# Designing a Minibinder for a DUF1836 Protein

The target is a DUF1836 domain-containing protein from Bacillaceae.

Target sequence: MNPKLANLNPKALEYFKKELNQIKDMNLSNLFYNALAVAPQSFHDDKETQKIVKSAFYILKGILEARKVEGPVMDAMLGTVLLCDIMINELDDNMKDLHTVAVRKYLEDKRVDKDVQQQFWQNIMRGIESHEGPNGASPLLDSKPGTAEAEITYAFMIARMKFINLDWEVINNEAGNKE

Starting binder sequence: MESELERLARAAVEDPEVAERVEEEFKRRFQAFLAGKASPDELARYVKFFRDLDRLAEKYERERRR

Predicted starting complex, target first:
């Protein structure tokens, strides 16, 4: 564990431990660990949002595996999902639509980006900033095929369906089973 | 006249067996995509259909509770 983060909020780190362990690139894993460790208390207290984020993680994982995405690109996209909604409860109701763009400044103020390669940082922030799409109206799988924005947006559209209550981790694991 | 989507959404609110079949159908189609048996374009169409259905069903459920 990074000693600089030892006294930060442990609840989100515990809740997403399994997901963080699936991010294989060590630099990216450390980045997402550090970001979650400093995430606002309002995010750590929001179990409904955490459930949606976990669902989006496994939905996206399944989509990326079906498209044969792998390596650091896959790791970056999966970790981006974990950060998408950390600011969702931090703005007044009249500014709530800006929660996605608030993430970059918040994390930069906390110096989470300090040792991160700039290209990865910009791609992660772009994925977060765009993940709500234009009011969730557009299915973006083919708007820019293979872009992180489109795939992450799509995973959240699925994860937010309230009438569809599937266990996405189980579904993903079943698809990985060649039996 | 009520559209087929609106009719299905209302039925899903009123009948738990319909709701379960809608959810199972979405699951089946998503699993087909994961197995390489459906294209990304097909998945996009299914997601839009079921999202619209989900939103209509939620709206009708709220209206029934009044």
């Amino acid at each position: 564990m990074n000693p600089k983060l030892a006294n930060l909020n442990p609840k989100a780190l515990e809740y997403f431990k399994k997901e963080l362990n699936q991010i294989k690139d060590m630099n990216l894993s450390n980045l997402f660990y550090n970001a979650l460790a400093v995430a606002p208390q309002s995010f750590h207290d929001d179990k409904e949002t955490q459930k949606i984020v976990k669902s989006a993680f496994y939905i996206l994982k399944g989509i990326l595996e079906a498209r044969k995405v792998e390596g650091p690109v896959m790791d970056a996209m999966l970790g981006t999902v974990l950060l998408c909604d950390i600011m969702i409860n931090e703005l007044d109701d009249n500014m709530k639509d800006l929660h996605t763009v608030a993430v970059r400044k918040y994390l930069e103020d906390k110096r989470v980006d300090k040792d991160v390669q700039q290209q990865f940082w910009q791609n992660i922030m772009r994925g977060i900033e765009s993940h709500e799409g234009p009011n969730g109206a557009s299915p973006l799988l083919d708007s820019k095929p293979g872009t992180a924005e489109a795939e992450i947006t799509y995973a959240f559209m699925i994860a937010r369906m309230k009438f569809i209550n599937l266990d996405w981790e189980v579904i993903n694991n079943e698809a990985g089973n060649k039996e | 006249m009520e559209s087929e989507l609106e009719r299905l959404a209302r039925a899903a609110v009123e009948d738990p067996e319909v709701a379960e079949r809608v959810e199972e159908e979405f699951k089946r189609r998503f699993q087909a995509f994961l197995a390489g048996k459906a294209s990304p374009d097909e998945l996009a169409r299914y997601v839009k259909f079921f999202r619209d259905l989900d939103r209509l069903a939620e709206k009708y459920e709220r209206e029934r509770r009044r």

All structures and binding outcomes here are computed predictions, not measurements.

## Trial 1

Q: Do the binder substitutions L34K and D54N together help or hurt binding?

A: Neither, by prediction, so the starting design stays. On helix 2, L34 rests against target G62 and A175, whereas lysine hydrogen-bonds to the backbone of I171 and N172. On helix 3, D54 bonds to the target loop's backbone at K162, F163 and I164, while asparagine keeps only the K162 bond. Gains and losses may cancel.

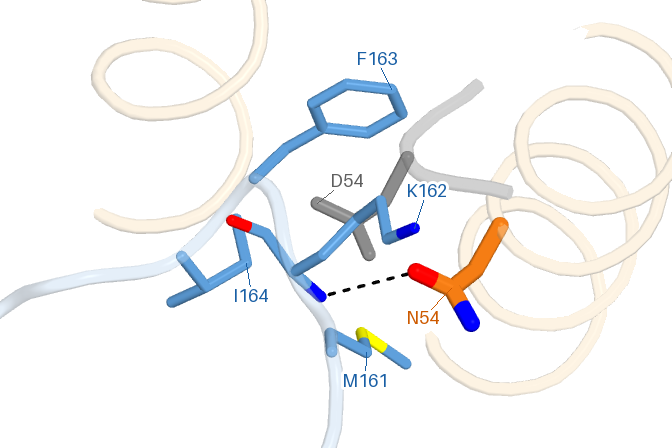
D54N beside target residues M161 to I164, with the old side chain gray, the new one orange and the target blue. Only one of the repeated predictions is pictured each time, with dashes for its possible hydrogen bonds; the text follows the consensus of the predictions, so the two can differ.

## Trial 2

Q: How does F30W compare with the best design so far?

A: Predicted affinity is about equal, and F30 stays. This helix 2 residue lies against target I59, I63 and W168. Tryptophan keeps those partners, reaches I158 and I171, and hydrogen-bonds to N172. The hydrophobic patch appears to accept a larger ring without rewarding it.

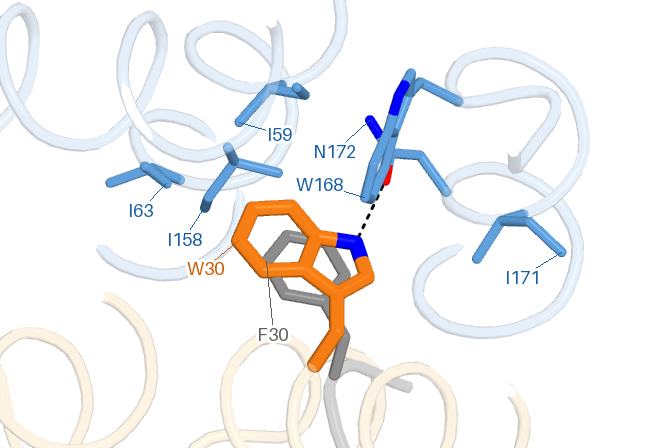
F30W with target I59, I63, I158, W168, I171 and N172.

## Trial 3

Q: How does A44G change binding?

A: It boosts predicted binding and is carried forward. Both alanine and glycine at this helix 3 position only graze target Y154, so the contacts do not explain the gain.

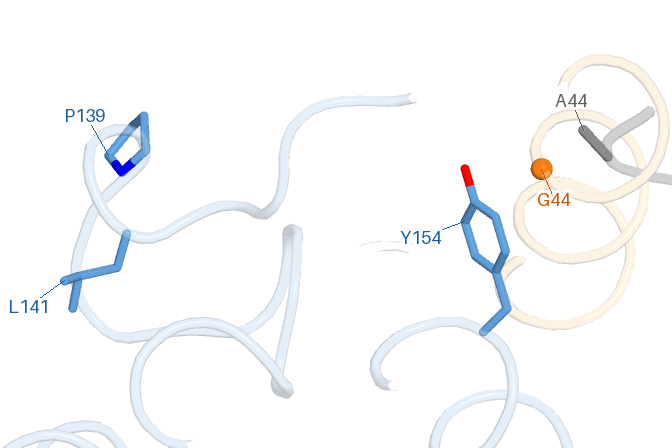
A44G near target P139, L141 and Y154.

## Trial 4

Q: Does E23A help or hurt?

A: It hurts predicted binding and is dropped. E23, on helix 2, touches target I164 and N165 and hydrogen-bonds to the N165 backbone. Alanine retains only the I164 contact, suggesting that this position benefits from a polar side chain long enough to reach the loop's backbone.

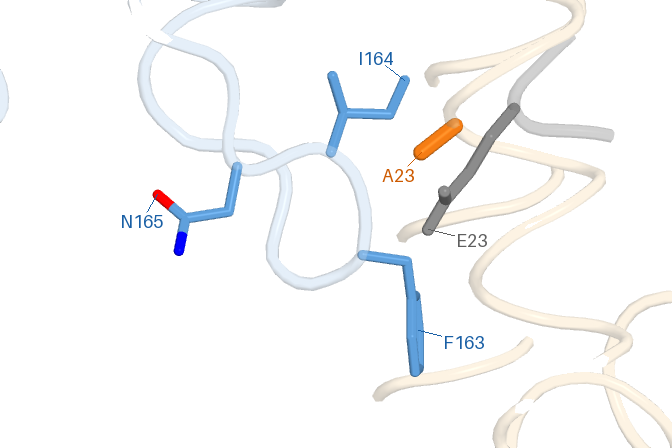
E23A beside target F163, I164 and N165.

## Trial 5

Q: How does E23R measure up against the best design so far?

A: It comes out ahead in predicted affinity and is kept. Arginine still meets target I164 but trades the backbone bond at N165 for one at F163. Its long, hydrogen-bond-donating side chain plausibly suits an exposed backbone carbonyl.

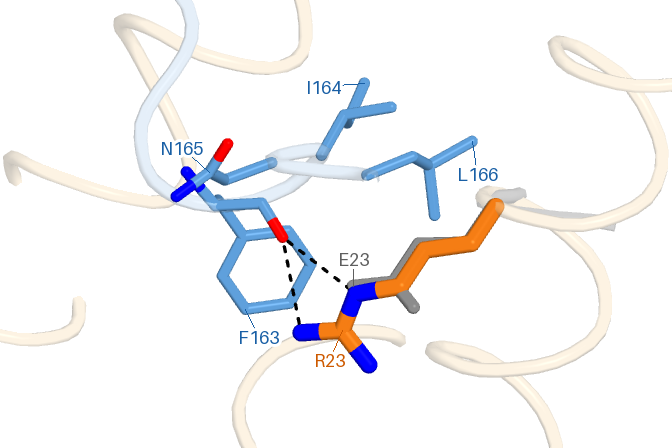
E23R alongside target residues F163 to L166.

## Trial 6

Q: What do F30I and G44L together do to binding?

A: They erode predicted binding, and neither is kept. F30 touches target I59, I63, I158 and W168, but isoleucine reaches only W168. L44 settles against Y154, which glycine only brushed. Poorer coverage of the hydrophobic patch may be responsible, though the two effects cannot be separated.

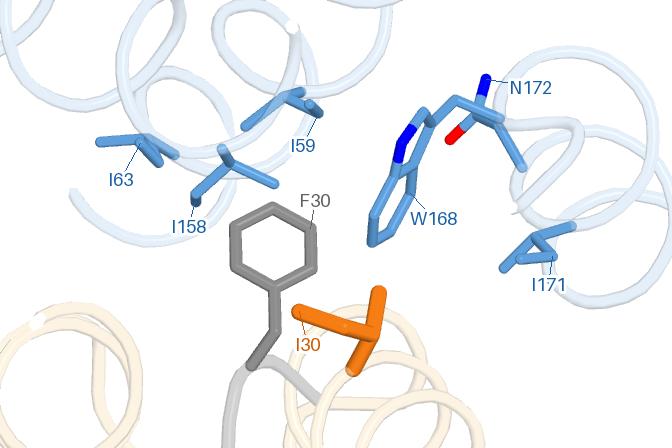
F30I with target I59, I63, I158, W168, I171 and N172.

## Trial 7

Q: Is A19R a help or a hindrance?

A: It is a predicted hindrance, so A19 remains. This helix 2 alanine sits against target F163. Arginine keeps that contact and adds a bond to the F163 backbone, while binder P40 loses touch with target P145. The contacts give no clear cause, but an extra hydrogen bond evidently need not mean a better design.

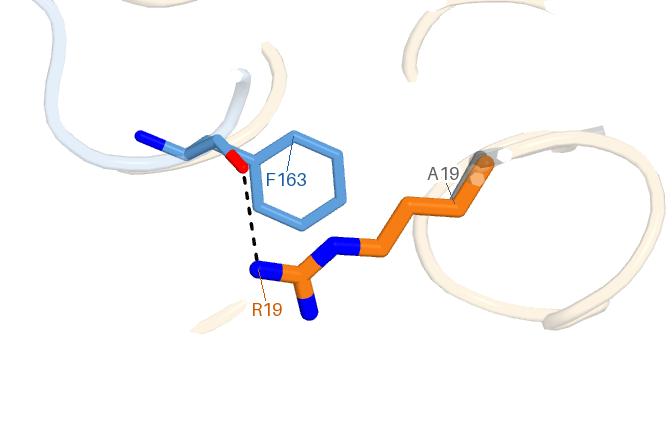
A19R next to target F163.

## Trial 8

Q: Where does E58R stand relative to the best design so far?

A: It is a close match in predicted affinity and is not adopted. Either residue at this helix 3 position touches target K162, but arginine brings a like charge close to it. A new salt bridge between binder K48 and target D142 may offset the repulsion.

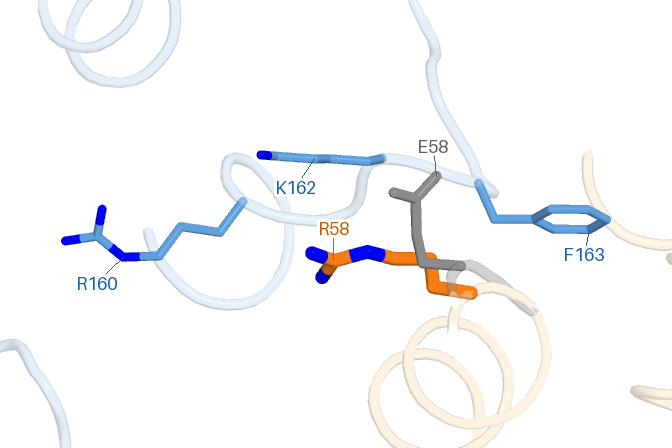
E58R near target R160, K162 and F163.

## Trial 9

Q: What effect does A57T have on binding?

A: It sharply weakens predicted binding and is discarded. Alanine and threonine both contact target F163 from helix 3. Elsewhere, contacts come and go, including the loss of binder V47 against target Y154. A hydroxyl may be unwelcome beside the aromatic ring, but the contacts do not account for so large a drop.

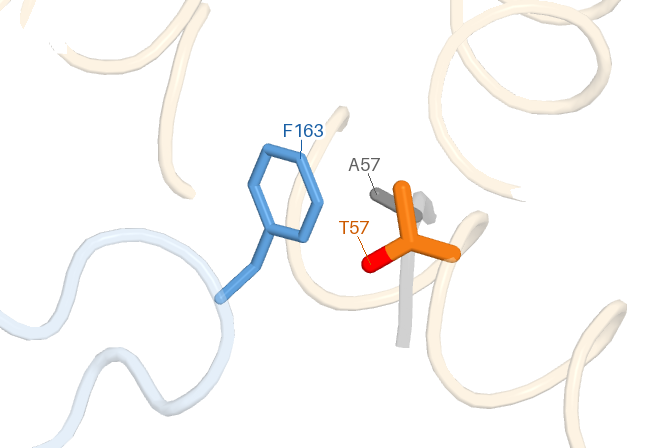
A57T next to target F163.

## Trial 10

Q: Do F30M and V47E together help or hurt?

A: They hurt, according to the prediction, and are set aside. Of the four target partners of F30, methionine keeps only W168. V47, on helix 3, touches target Y154, M157 and I158, whereas glutamate keeps only I158. Both thin the hydrophobic packing and one introduces charge there, so either could contribute.

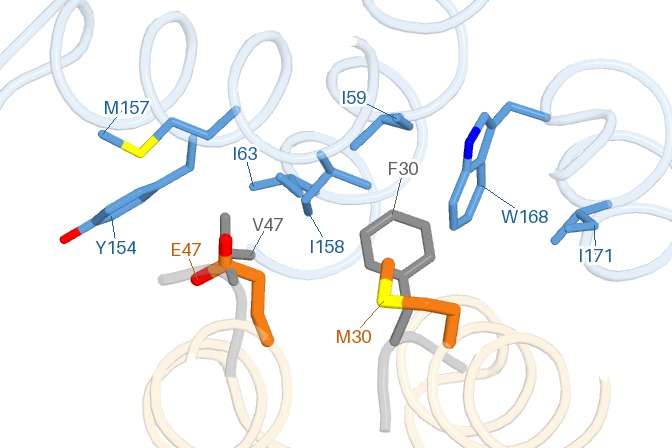
F30M and V47E with target I59, I63, Y154, M157, I158, W168 and I171.

## Trial 11

Q: How does a variant with K27N and E58M compare with the best design so far?

A: It has higher predicted affinity, and both substitutions are carried forward. On helix 2, K27 leans on target I171, whereas asparagine touches L166 and D167 and hydrogen-bonds to the backbone of N165 and D167. M58 keeps glutamate's contact with target K162 and adds F163. An amide suits exposed backbone and methionine suits an aromatic neighbor, but neither can be credited alone.

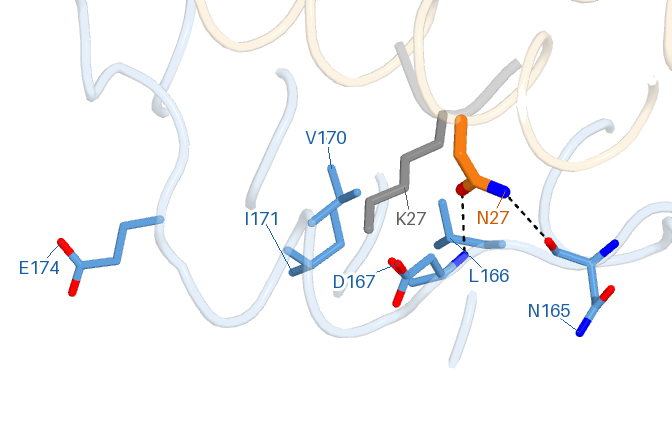
K27N with target N165, L166, D167, V170, I171 and E174.

## Trial 12

Q: How does D54Y alter binding?

A: Predicted binding falls steeply, and D54 stays. Aspartate makes three bonds to the backbone of target K162, F163 and I164. A bulky tyrosine probably cannot reproduce that arrangement, although the variant's placement is too uncertain for its contacts to be read.

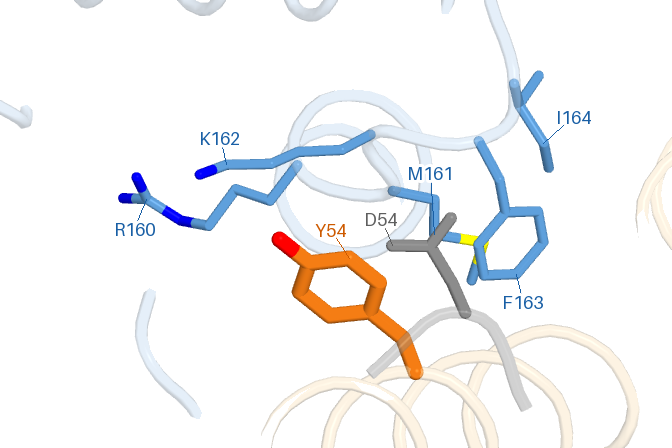
D54Y beside target residues R160 to I164.

## Trial 13

Q: Do Q31G and A57V together strengthen or weaken binding?

A: Neither, in the model, so they are not kept. Q31, on helix 2, touches target V170, while glycine only skims I171, E174 and A175. V57 meets target F163 as alanine does. Valine resembles threonine in shape, which hints that polarity matters more than bulk at 57, though Q31G clouds the comparison.

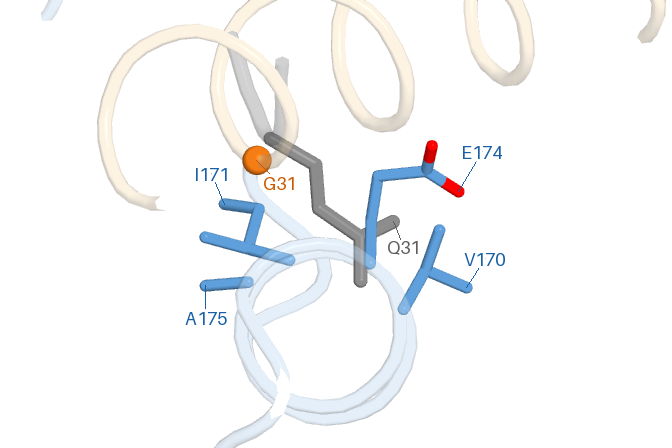
Q31G near target V170, I171, E174 and A175.

## Trial 14

Q: How does F50M fare against the best design so far?

A: It falls far short in predicted affinity and is dropped. F50, on helix 3, contacts target I164, and methionine adds M161. However, binder A12 and A19 lose target F163, and binder N27 loses its bond to the N165 backbone. The rigid ring may help keep the helices positioned around the loop.

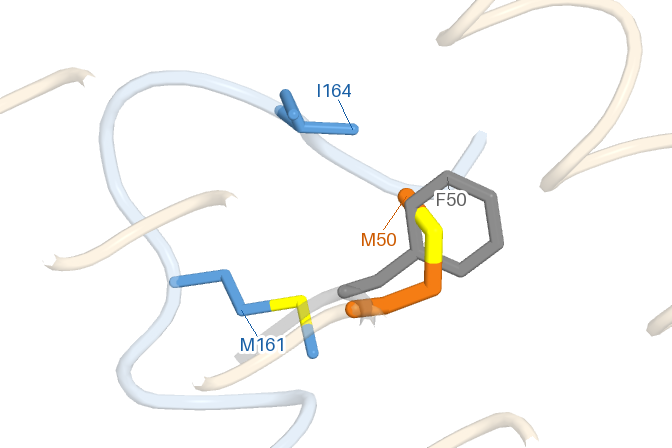
F50M with target M161 and I164.

## Trial 15

Q: How do N27K and K48S together change binding?

A: They reduce predicted binding and are discarded. Restoring lysine at 27 removes both backbone bonds, to target N165 and D167, leaving a glancing contact with L166. On helix 3, K48 lies against target M157, which the shorter serine scarcely reaches. The result is consistent with a useful role for N27 but does not isolate it.

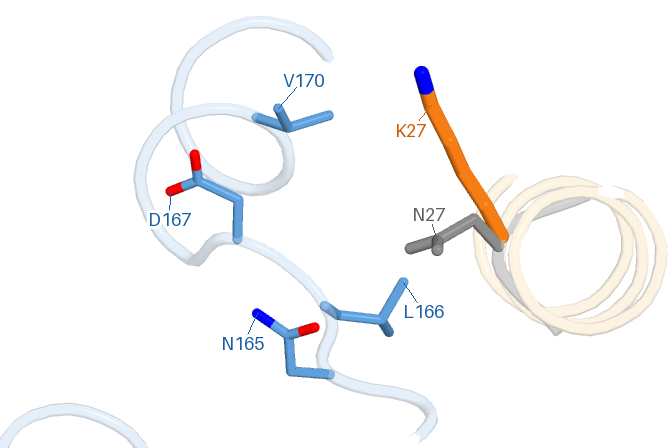
N27K beside target N165, L166, D167 and V170.

## Trial 16

Q: Does combining R23E with D54E help or hurt?

A: It hurts predicted binding greatly, so R23 and D54 remain. Both hydrogen-bond to the target loop around F163, and the variant yields no reliable bound arrangement. Since earlier designs accommodate E23, the longer acid at 54 is the likelier cause, though it is not tested alone.

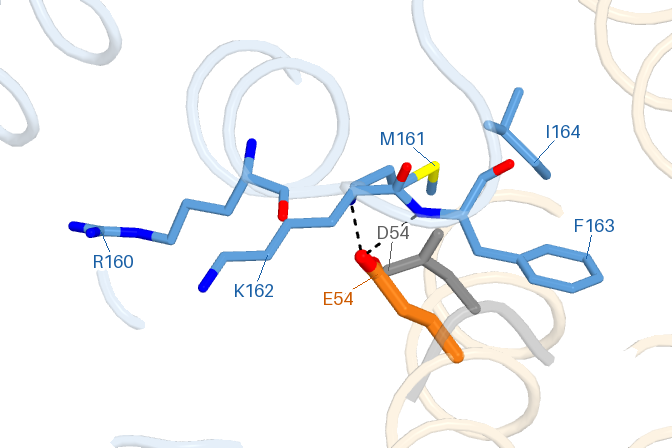
D54E beside target residues R160 to I164.

## Trial 17

Q: How does A12K compare with the best design so far?

A: Its predicted affinity is much lower, and A12 stays. Both residues touch target F163 from helix 1. With lysine, binder A19 loses target F163, binder V22 loses I164, and binder N27 loses its bond to the N165 backbone. The long, charged side chain may unsettle the fit around the loop.

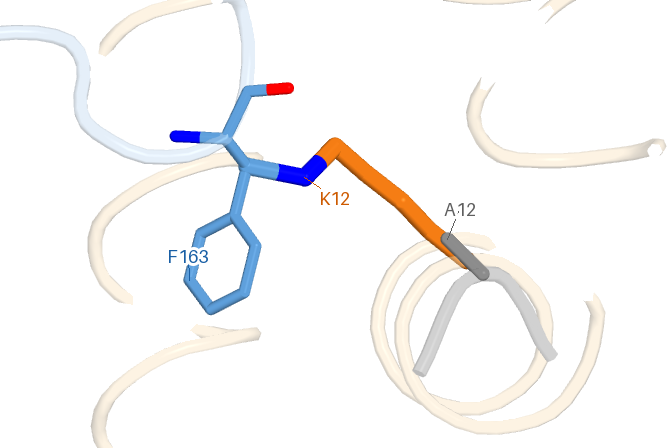
A12K next to target F163.

## The Final Design

The best design overall comes from trial 11 and carries E23R, K27N, A44G and E58M. It is predicted to bind far better than the start, with a confidently modelled interface.

Final sequence: MESELERLARAAVEDPEVAERVREEFNRRFQAFLAGKASPDELGRYVKFFRDLDRLAMKYERERRR

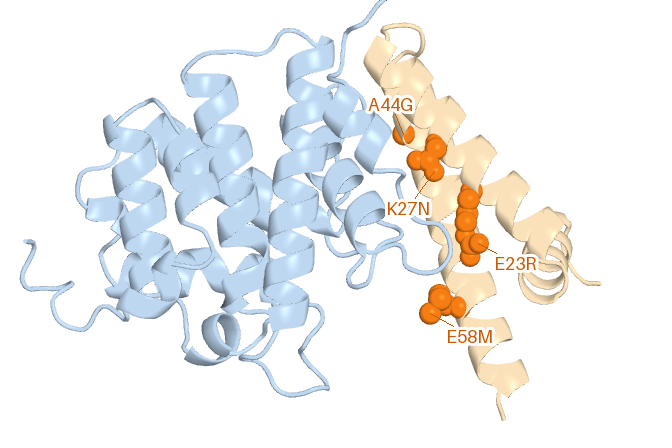
The final complex, with the target pale blue, the binder pale orange and side chains that differ from the start as orange spheres.

## What This Target Wants

The predictions favor a binder that hydrogen-bonds to the backbone of the target loop from K162 to D167. Aspartate at binder position 54 appears central, joined by arginine at 23 and asparagine at 27. Around target F163, they favor alanine at binder positions 12, 19 and 57, with methionine at 58 supported only in combination with N27.

They also favor hydrophobic coverage: an aromatic residue at binder position 30 for target I63 and I158, phenylalanine at 50 for I164, and probably valine at 47 for Y154, M157 and I158. Glycine is preferred at 44, for unclear reasons.

The changes to avoid, on these predictions, are larger side chains at 54, long charged ones at 12 or 19, threonine at 57, alanine at 23 and methionine at 50. Giving up the ring at 30 or adding charge at 47 also looks unfavorable, though both are seen only in paired substitutions.